# Designing an antibody Fv against UPF0235 protein CMH61_00180

The target, UPF0235 protein CMH61_00180 from the DPANN group: MSINLSKYITNSTLKVRVVPNSSRTELVEENNQLKLYLKSVPEKGKANRELVRYFRRCLKLSVEIISGKTSRNKVLRIL

The starting Fv: VH: EVQLVESGGGLVKPGGSLRLSCAASGYTISSYQNHWVRQAPGKGLEWIGYINLLFNITHYNEKFKTRFTISVDKAKNSAYLQMNSLRAEDTAVYYCTRPSPGNNSFDYWGQGTLVTVSS VL: DIQMTQSPSSLSASVGDRVTITCRASEDILKDLAWYQQKPGKVPKLLIYDSSKLQTGVPSRFSGTGSGTDYTLTISSLQPEDVATYFCQQAFIVFTTFGQGTKLEIK

Folding the sequences together gives this model.
């Protein structure tokens, strides 16, 4: 359950692949990659807002999406 | 008991500079975000910016970005707001605040320190 | 930048009245909205966080509701000590913003 996020952080950024329309919200580590399952449908904006809130509320990490706003592969800047 | 105490306010002429202090007690300031908020007399609340010491990151409301700087002195358990090129519209009570982890709402506020910018 | 528009800017009401103050965000803030009370000469006090959760020590006559962009603070039966300015805040991102405030007075 515990993921060491620091191994994925370079220059205050991290990469995550989003899997929308899931039964639950959960961050997992697969094949040395971060995947974030989100409940929201893959409509523009909804999954991105859920991602930002999840990182803040569950991981205590404020982030903004700097690349991949319309892609499942996202680059996040730590705020 | 958590307490935040601002100091360093006073009267300053336009174009001047002033450094405000926020002394924290009851917790370690470097373990939390430190925010600054101001309120002009009779006016609303205006967020200034914050410091995230875990990543040595500061961010500011665009309005203040070139004139105001937030810093922390871990040894003194204190935060600071350096204000330069002050204008009459910077006259306000300045608060330091702390959100709880995972939230951006402010459950702890200092009592505020008044800055008056006047000729 | 997420803009917060508060309405009304001021109101007067009688003791015992139901008072409603609204707050609109320029974009969906996922219920990450806070309400503050500031009595004259005092510092702001957190009343409600996460749109509807009462902060410890806040009287039960205060309640919050809303989702998406539209949020409401309600005082079910106004009391004399509720004279204050009320502020909403989007707490969704760290670049937080406040509504302009609502000044509440007793008639």
């Amino acid at each position: 359950m515990s993921i060491n996020l620091s191994k994925y952080i370079t220059n205050s950024t991290l990469k995550v692949r989003v899997v929308p329309n899931s039964s639950r919200t959960e961050l997992v580590e697969e094949n040395n990659q971060l995947k974030l399952y989100l409940k929201s449908v893959p409509e523009k904006g909804k999954a991105n807002r859920e991602l930002v809130r999840y990182f803040r509320r569950c991981l205590k990490l404020s982030v903004e999406i700097i690349s991949g706003k319309t892609s499942r592969n996202k680059v996040l800047r730590i705020l | 008991e958590v307490q935040l105490v601002e100091s360093g306010g006073g009267l300053v002429k336009p174009g001047g500079s002033l450094r405000l202090s926020c002394a924290a007690s009851g917790y370690t300031i470097s373990s939390y975000q430190n925010h600054w908020v101001r309120q002009a007399p009779g006016k609303g609340l205006e967020w200034i910016g914050y410091i995230n010491l875990l990543f040595n990151i500061t961010h500011y409301n665009e309005k203040f970005k070139t004139r105001f700087t937030i810093s922390v002195d871990k040894a003194k358990n204190s935060a600071y707001l350096q204000m330069n090129s002050l204008r009459a519209e910077d006259t306000a009570v300045y608060y330091c605040t702390r959100p709880s982890p995972g939230n951006n709402s402010f459950d702890y506020w200092g009592q505020g320190t008044l800055v008056t910018v006047s000729s | 930048d997420i803009q917060m528009t508060q309405s009304p800017s001021s109101l007067s009401a009688s003791v015992g009245d139901r008072v409603t103050i609204t707050c609109r965000a320029s974009e969906d803030i996922l219920k990450d909205l806070a309400w503050y009370q500031q009595k004259p000469g005092k510092v702001p006090k957190l009343l409600i966080y996460d749109s509807s959760k009462l902060q410890t020590g806040v009287p039960s006559r205060f309640s919050g509701t809303g989702s998406g962009t539209d949020y409401t603070l309600t005082i079910s039966s106004l009391q004399p000590e509720d004279v204050a300015t009320y502020f909403c805040q989007q707490a969704f991102i760290v670049f937080t913003t406040f509504g302009q405030g609502t000044k509440l007075e007793i008639k």

Binder residues carry H: or L: for the heavy or light chain, target residues have no prefix, and numbering is sequential along each chain.

The site has a positively charged helical face, with R49, R53, R56 and R57, and a hydrophobic patch around L61, I78 and L79. At the start, the light chain meets the arginines with acidic and nonpolar side chains, while CDR-H2 covers the patch. Nothing here is measured; every structure and outcome is predicted. Each trial is compared with the best design so far, the parent sequence.

## Trial 1: L:T96D

Would L:T96D bind the target less well than the parent sequence? Yes, it is predicted to bind far less well. This CDR-L3 threonine has no lasting target contact, and the variant cannot be placed reliably, so contacts do not explain the loss. The swap is dropped.

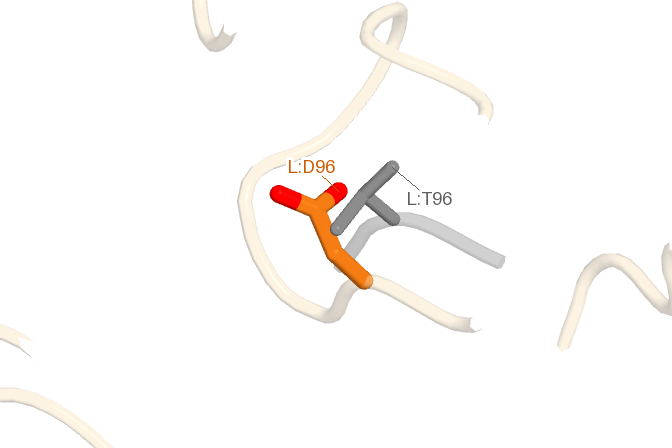
L:T96D has no target residue near enough to draw; close-ups show old side chains in gray, new ones in orange and target residues in blue. In every panel, a dashed line is a polar contact in that particular model; a bond that most other predictions lack is treated as absent in the text.

## Trial 2: H:G102K

Does H:G102K give better affinity? No, predicted affinity is poorer. The CDR-H3 glycine hydrogen-bonds to R56 through its backbone, whereas lysine only grazes R57 and K60. Its loop neighbors gain contacts, but R56 also loses its bonds to L:D32 and L:F92, which may outweigh those gains. The parent sequence stands.

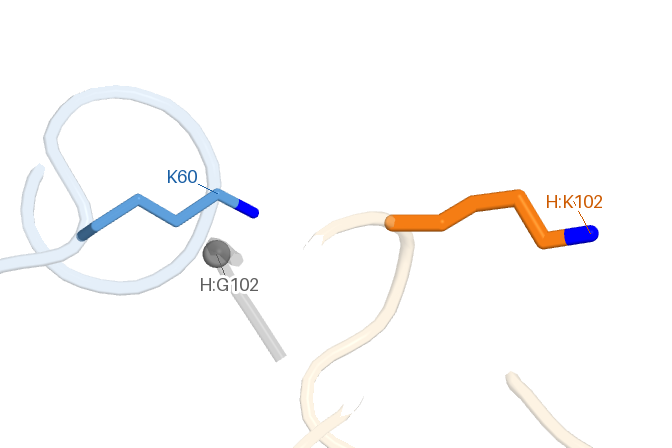
H:G102K is shown near K60, with the old binder laid onto the new pose.

## Trial 3: L:F92W

Is L:F92W expected to increase affinity? No, a decrease is expected. The CDR-L3 phenylalanine rests against R49 and V52, and its backbone bonds to R56. Tryptophan may be too bulky here, though the variant gives no trustworthy structure to check. Phenylalanine stays.

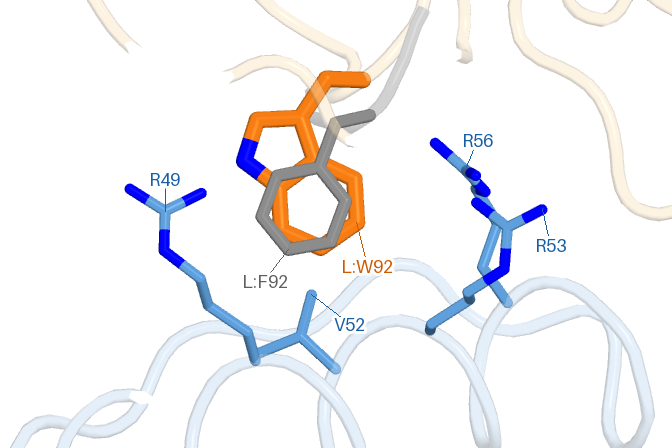
L:F92W is shown with R49, V52, R53 and R56.

## Trial 4: H:F55Y, H:S100A and L:T96D

How do H:F55Y, H:S100A and L:T96D alter the interaction? The modelled interaction is enhanced, and all three carry forward.

In CDR-H2, H:F55 lies against L61 and I78; tyrosine, with its added hydroxyl, meets L5 and L61 and hydrogen-bonds to the L59 backbone. Neither serine nor alanine at H:100 in CDR-H3 holds a target contact. L:D96 forms a salt bridge with R56, which lets go of L:D32 and H:G102, while H:N52 and H:P101 gain hydrogen bonds to K60. Since L:T96D alone does harm, its value seems to depend on its companions, and no single swap can take the credit.

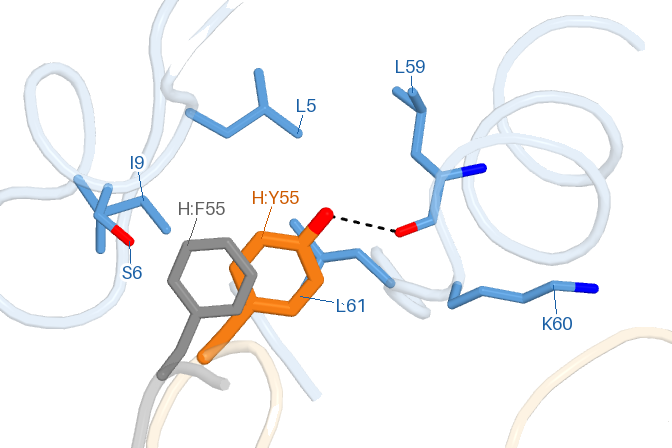
H:F55Y is shown with L5, L59, K60 and L61, with the old binder laid onto the new pose.

## Trial 5: H:P101D and L:D32E

Would H:P101D with L:D32E bind less well? Yes, predicted binding is much weaker, so neither stays. In CDR-L1, glutamate keeps aspartate's salt bridges to R53 and R57. In CDR-H3, replacing proline loses the backbone bond to K60, and elsewhere the L:D96 bridge to R56 disappears. Proline's rigidity may help position the loop, but this pair cannot establish that.

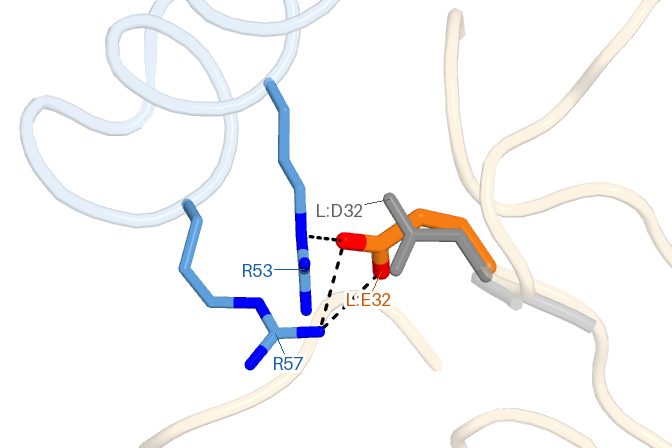
L:D32E is shown with R53 and R57.

## Trial 6: H:Q33E and H:G102K

Do H:Q33E and H:G102K give better affinity? Yes, computed affinity is better, and both join the parent sequence.

In CDR-H1, glutamine's hydrogen bond to the K60 backbone gives way to a glutamate salt bridge with R56. H:G102 by now only brushes R57 and K60, whereas lysine bonds to R57 through its backbone. R56 loses bonds to the L:A91 and L:I93 backbones but now has an acidic partner on each chain. That anchoring may explain why the lysine, unfavorable earlier, is accommodated, although neither swap is isolated here.

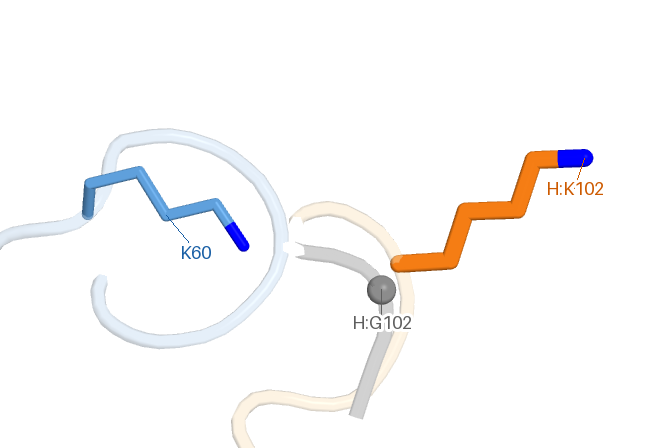
H:G102K is shown beside K60.

## Trial 7: L:L30R and L:I93M

Are L:L30R and L:I93M expected to increase affinity? No, little change is expected, and neither is kept. The CDR-L1 leucine touches R49, E50 and R53; arginine retains only R53 and brings like charges together. In CDR-L3, methionine meets S62 as isoleucine does. The contacts do not explain why the apparent repulsion costs so little.

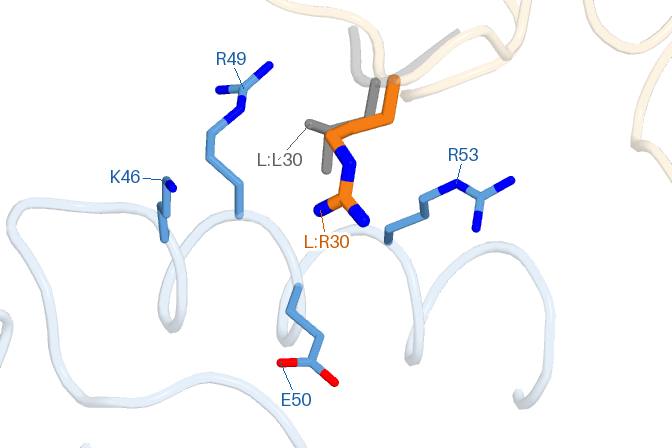
L:L30R is shown with K46, R49, E50 and R53.

## Trial 8: L:D32E

How does L:D32E alone alter the interaction? It leaves the predicted interaction essentially unaltered and is not adopted. Both acids bridge R53 and R57, and the longer one also leans on R57. Charge seems to matter more than length. This points toward H:P101D as the trouble in trial 5, though the parent sequence has since changed.

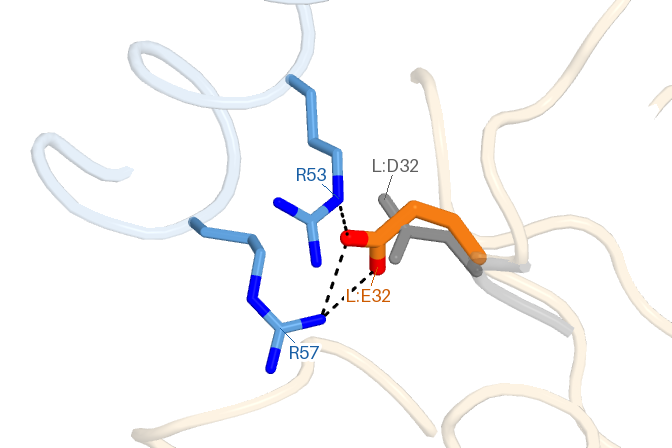
L:D32E appears beside R53 and R57.

## Trial 9: L:D32E and L:F92L

Would L:D32E with L:F92L bind less well? Yes, weaker binding is predicted, and the pair is discarded. Glutamate again preserves both bridges. L:F92 spans R49, V52 and R53, but leucine reaches only the last two. Because L:D32E alone is neutral on this parent sequence, the loss probably comes from removing the broad aromatic ring.

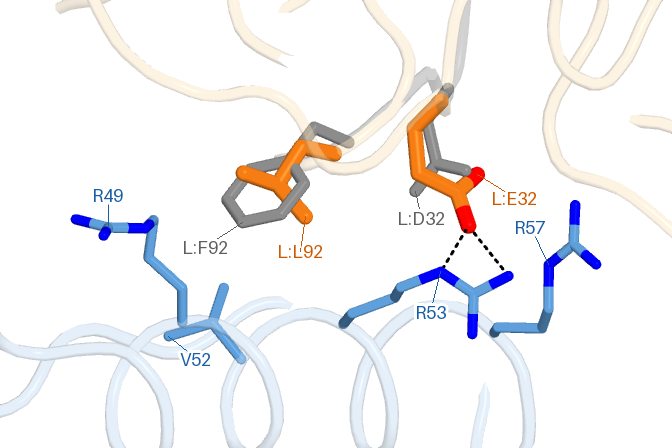
L:F92L and L:D32E are shown with R49, V52, R53 and R57.

## Trial 10: L:D28Y and L:D50P

Do L:D28Y and L:D50P give better affinity? No, predicted affinity is far poorer, so both aspartates stay. L:D28 in CDR-L1 pairs with K46 and bonds to R49 through its backbone; L:D50 in CDR-L2 pairs with R57. The variant has no dependable placement. Removing two acids opposite a basic surface is a plausible cause, and proline may also distort its loop.

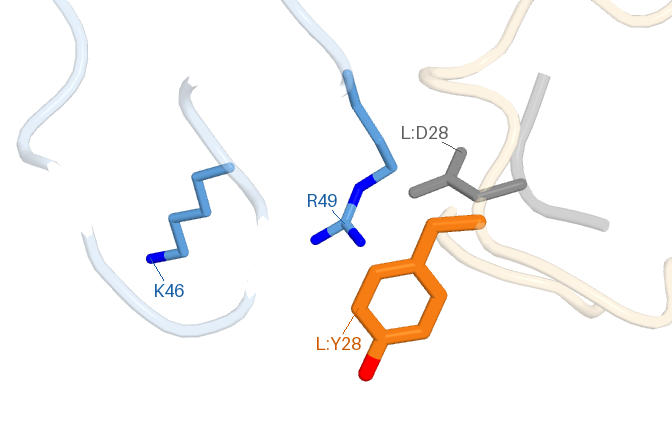
L:D28Y is shown with K46 and R49.

## Trial 11: L:F95P

Is L:F95P expected to increase affinity? Yes, an increase is expected, and the swap carries forward. Although L:F95 touches L79 in the starting design, it has no persistent target contact by now, and neither does proline. The gains lie elsewhere: the L:A91 backbone bonds to R56, L:I93 meets V52 and H:Y50 settles against L79, while H:N104 loses a bond to K60. Proline may act indirectly, holding CDR-L3 in a shape that suits its neighbors.

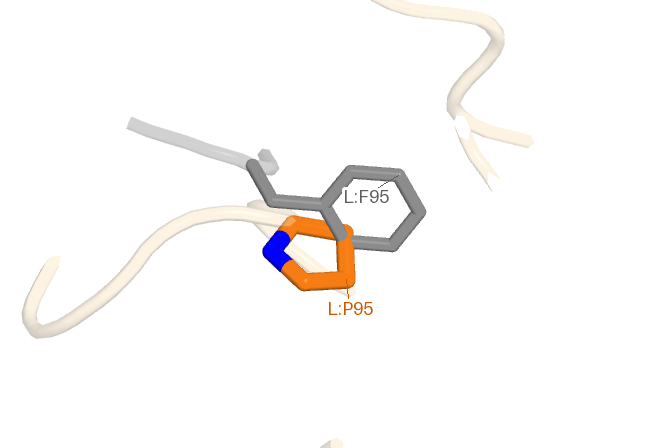
L:F95P is shown with no target residue close enough to draw.

## Trial 12: H:I57Y, H:P101Y and L:D32W

How do H:I57Y, H:P101Y and L:D32W alter the interaction? The predicted interaction is greatly diminished, and all are rejected. In the parent sequence, H:I57 in CDR-H2 contacts I78, the H:P101 backbone bonds to K60, and L:D32 bridges R53 and R57. The new contacts are too uncertain to read. Added bulk and lost charge could both contribute.

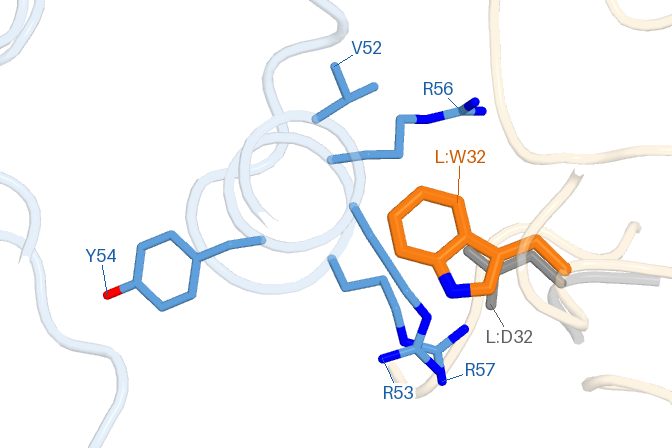
L:D32W is shown with R53, Y54, R56 and R57, with the variant laid onto the earlier design's pose.

## Trial 13: L:D32E

Would L:D32E bind less well than the present parent sequence? No, it is predicted to bind about as well. The bridges to R53 and R57 persist. H:A100 and H:N104 gain hydrogen bonds to K60 while L:I93 leaves V52, a reminder that added contacts need not bring a net gain. Aspartate stays.

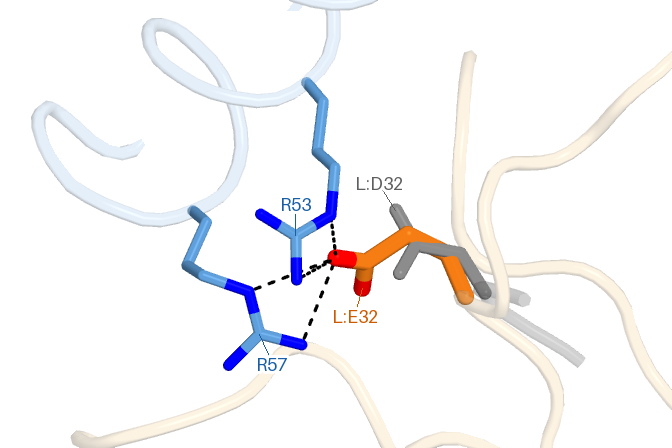
L:D32E is drawn alongside R53 and R57.

## Trial 14: H:L54E and L:D32E

Do H:L54E and L:D32E give better affinity? No, computed affinity is about equal, and neither is retained. H:L54 in CDR-H2 only skims S6 and K60, and glutamate skims S6 without finding a salt bridge. L:E32 keeps the usual arginine partners. Nearby, H:Y55 gains I9 but loses its bond to L59, so small changes may cancel.

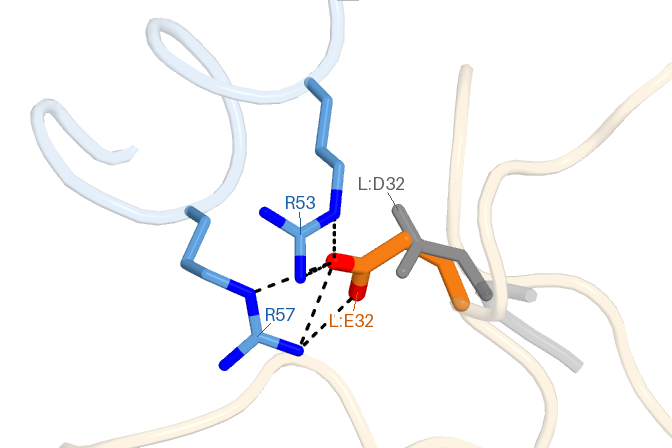
L:D32E is pictured with R53 and R57.

## Trial 15: H:P101W, L:L30W and L:D96W

Are H:P101W, L:L30W and L:D96W expected to increase affinity? No, a large decrease is expected, and none is kept. H:W101 preserves the backbone bond to K60. L:W30 still covers R49, E50 and R53 but loses leucine's backbone bond to R53. L:W96 merely rests on R56 where aspartate forms a salt bridge, and L:A91 releases R56 too. Poorer pairing of that arginine is a plausible cause, though the swaps cannot be separated.

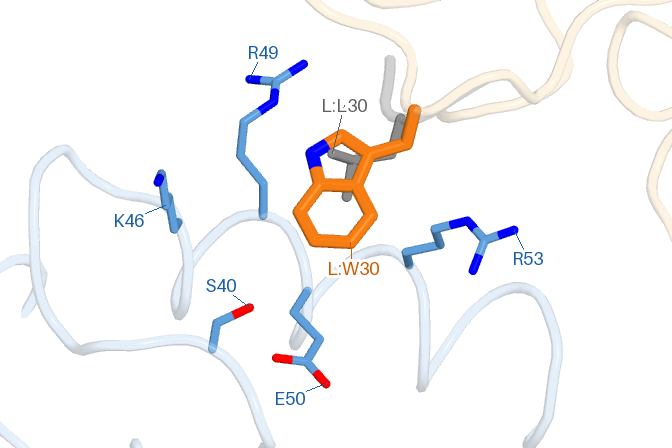
L:L30W is shown with S40, K46, R49, E50 and R53.

## Trial 16: H:L54E

How does H:L54E alone alter the interaction? The modelled interaction is practically unaltered, and leucine stays. Its glancing contacts with S6 and K60 vanish, and glutamate finds no steady partner. An added acid seems to offer little at the edge of this site.

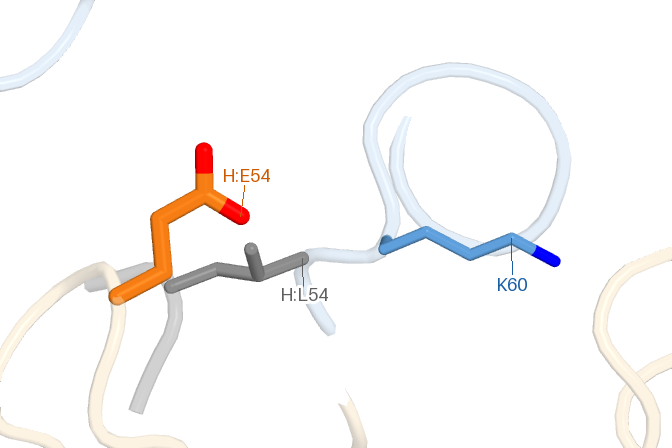
H:L54E is shown near K60.

## Trial 17: H:I57L, L:D32P and L:A91R

Would H:I57L, L:D32P and L:A91R together bind less well? Yes, far weaker binding is predicted, and the parent sequence stands. H:I57 touches I78, L:D32 bridges R53 and R57, and the L:A91 backbone in CDR-L3 bonds to R56. No reliable complex emerges for the variant. Losing an acid while adding arginine probably suits this basic helix poorly, but no swap is isolated.

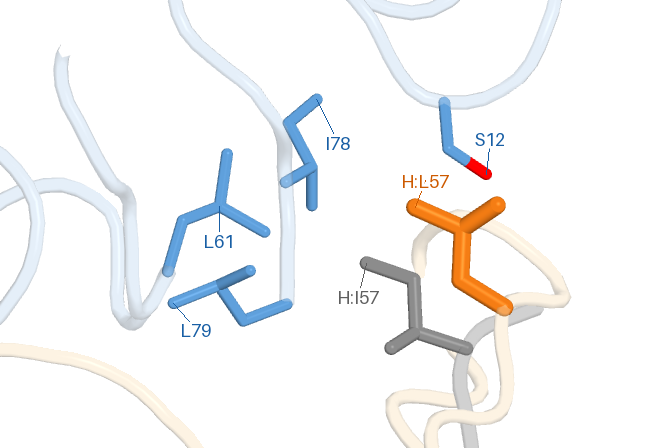
H:I57L is shown with S12, L61, I78 and L79.

## What this target wants from a binder

The best design comes from trial 11 and is predicted to bind far better than the start. It carries H:Q33E, H:F55Y, H:S100A, H:G102K, L:F95P and L:T96D.

Its sequence: VH: EVQLVESGGGLVKPGGSLRLSCAASGYTISSYENHWVRQAPGKGLEWIGYINLLYNITHYNEKFKTRFTISVDKAKNSAYLQMNSLRAEDTAVYYCTRPAPKNNSFDYWGQGTLVTVSS VL: DIQMTQSPSSLSASVGDRVTITCRASEDILKDLAWYQQKPGKVPKLLIYDSSKLQTGVPSRFSGTGSGTDYTLTISSLQPEDVATYFCQQAFIVPDTFGQGTKLEIK

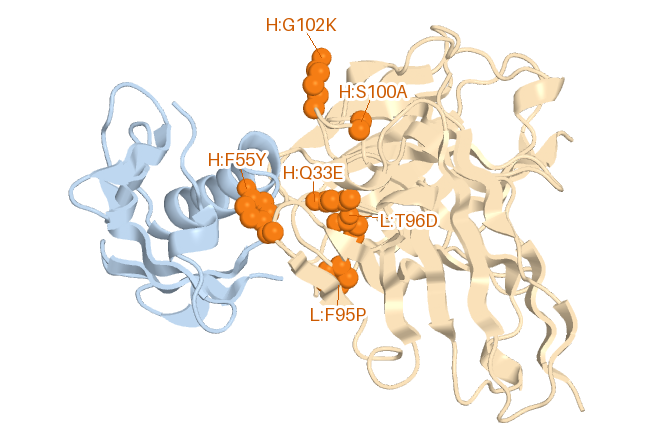
The final complex shows the target in pale blue, the binder in pale orange and side chains that differ from the start as orange spheres.

The predictions favor acids placed directly against the helix's arginines: H:E33 and L:D96 at R56, L:D32 at R53 and R57, L:D50 at R57, and L:E27 at R49. Either acid serves at L:32.

They also favor phenylalanine at L:92, against R49, V52 and R53, over tryptophan or leucine. In the best model, H:Y55, H:I57, H:Y50 and H:H59 cover the hydrophobic patch, with the tyrosines also bonding to the target backbone. Prolines at H:101 and L:95 appear useful, perhaps for loop shape, while H:54, L:30 and L:93 tolerate some change.

The predictions disfavor combinations that remove paired acids while adding bulky rings, prolines or positive charge opposite the helix. They also favor judging a swap in context, since L:T96D and H:G102K each lower predicted affinity alone, yet both belong to the best design.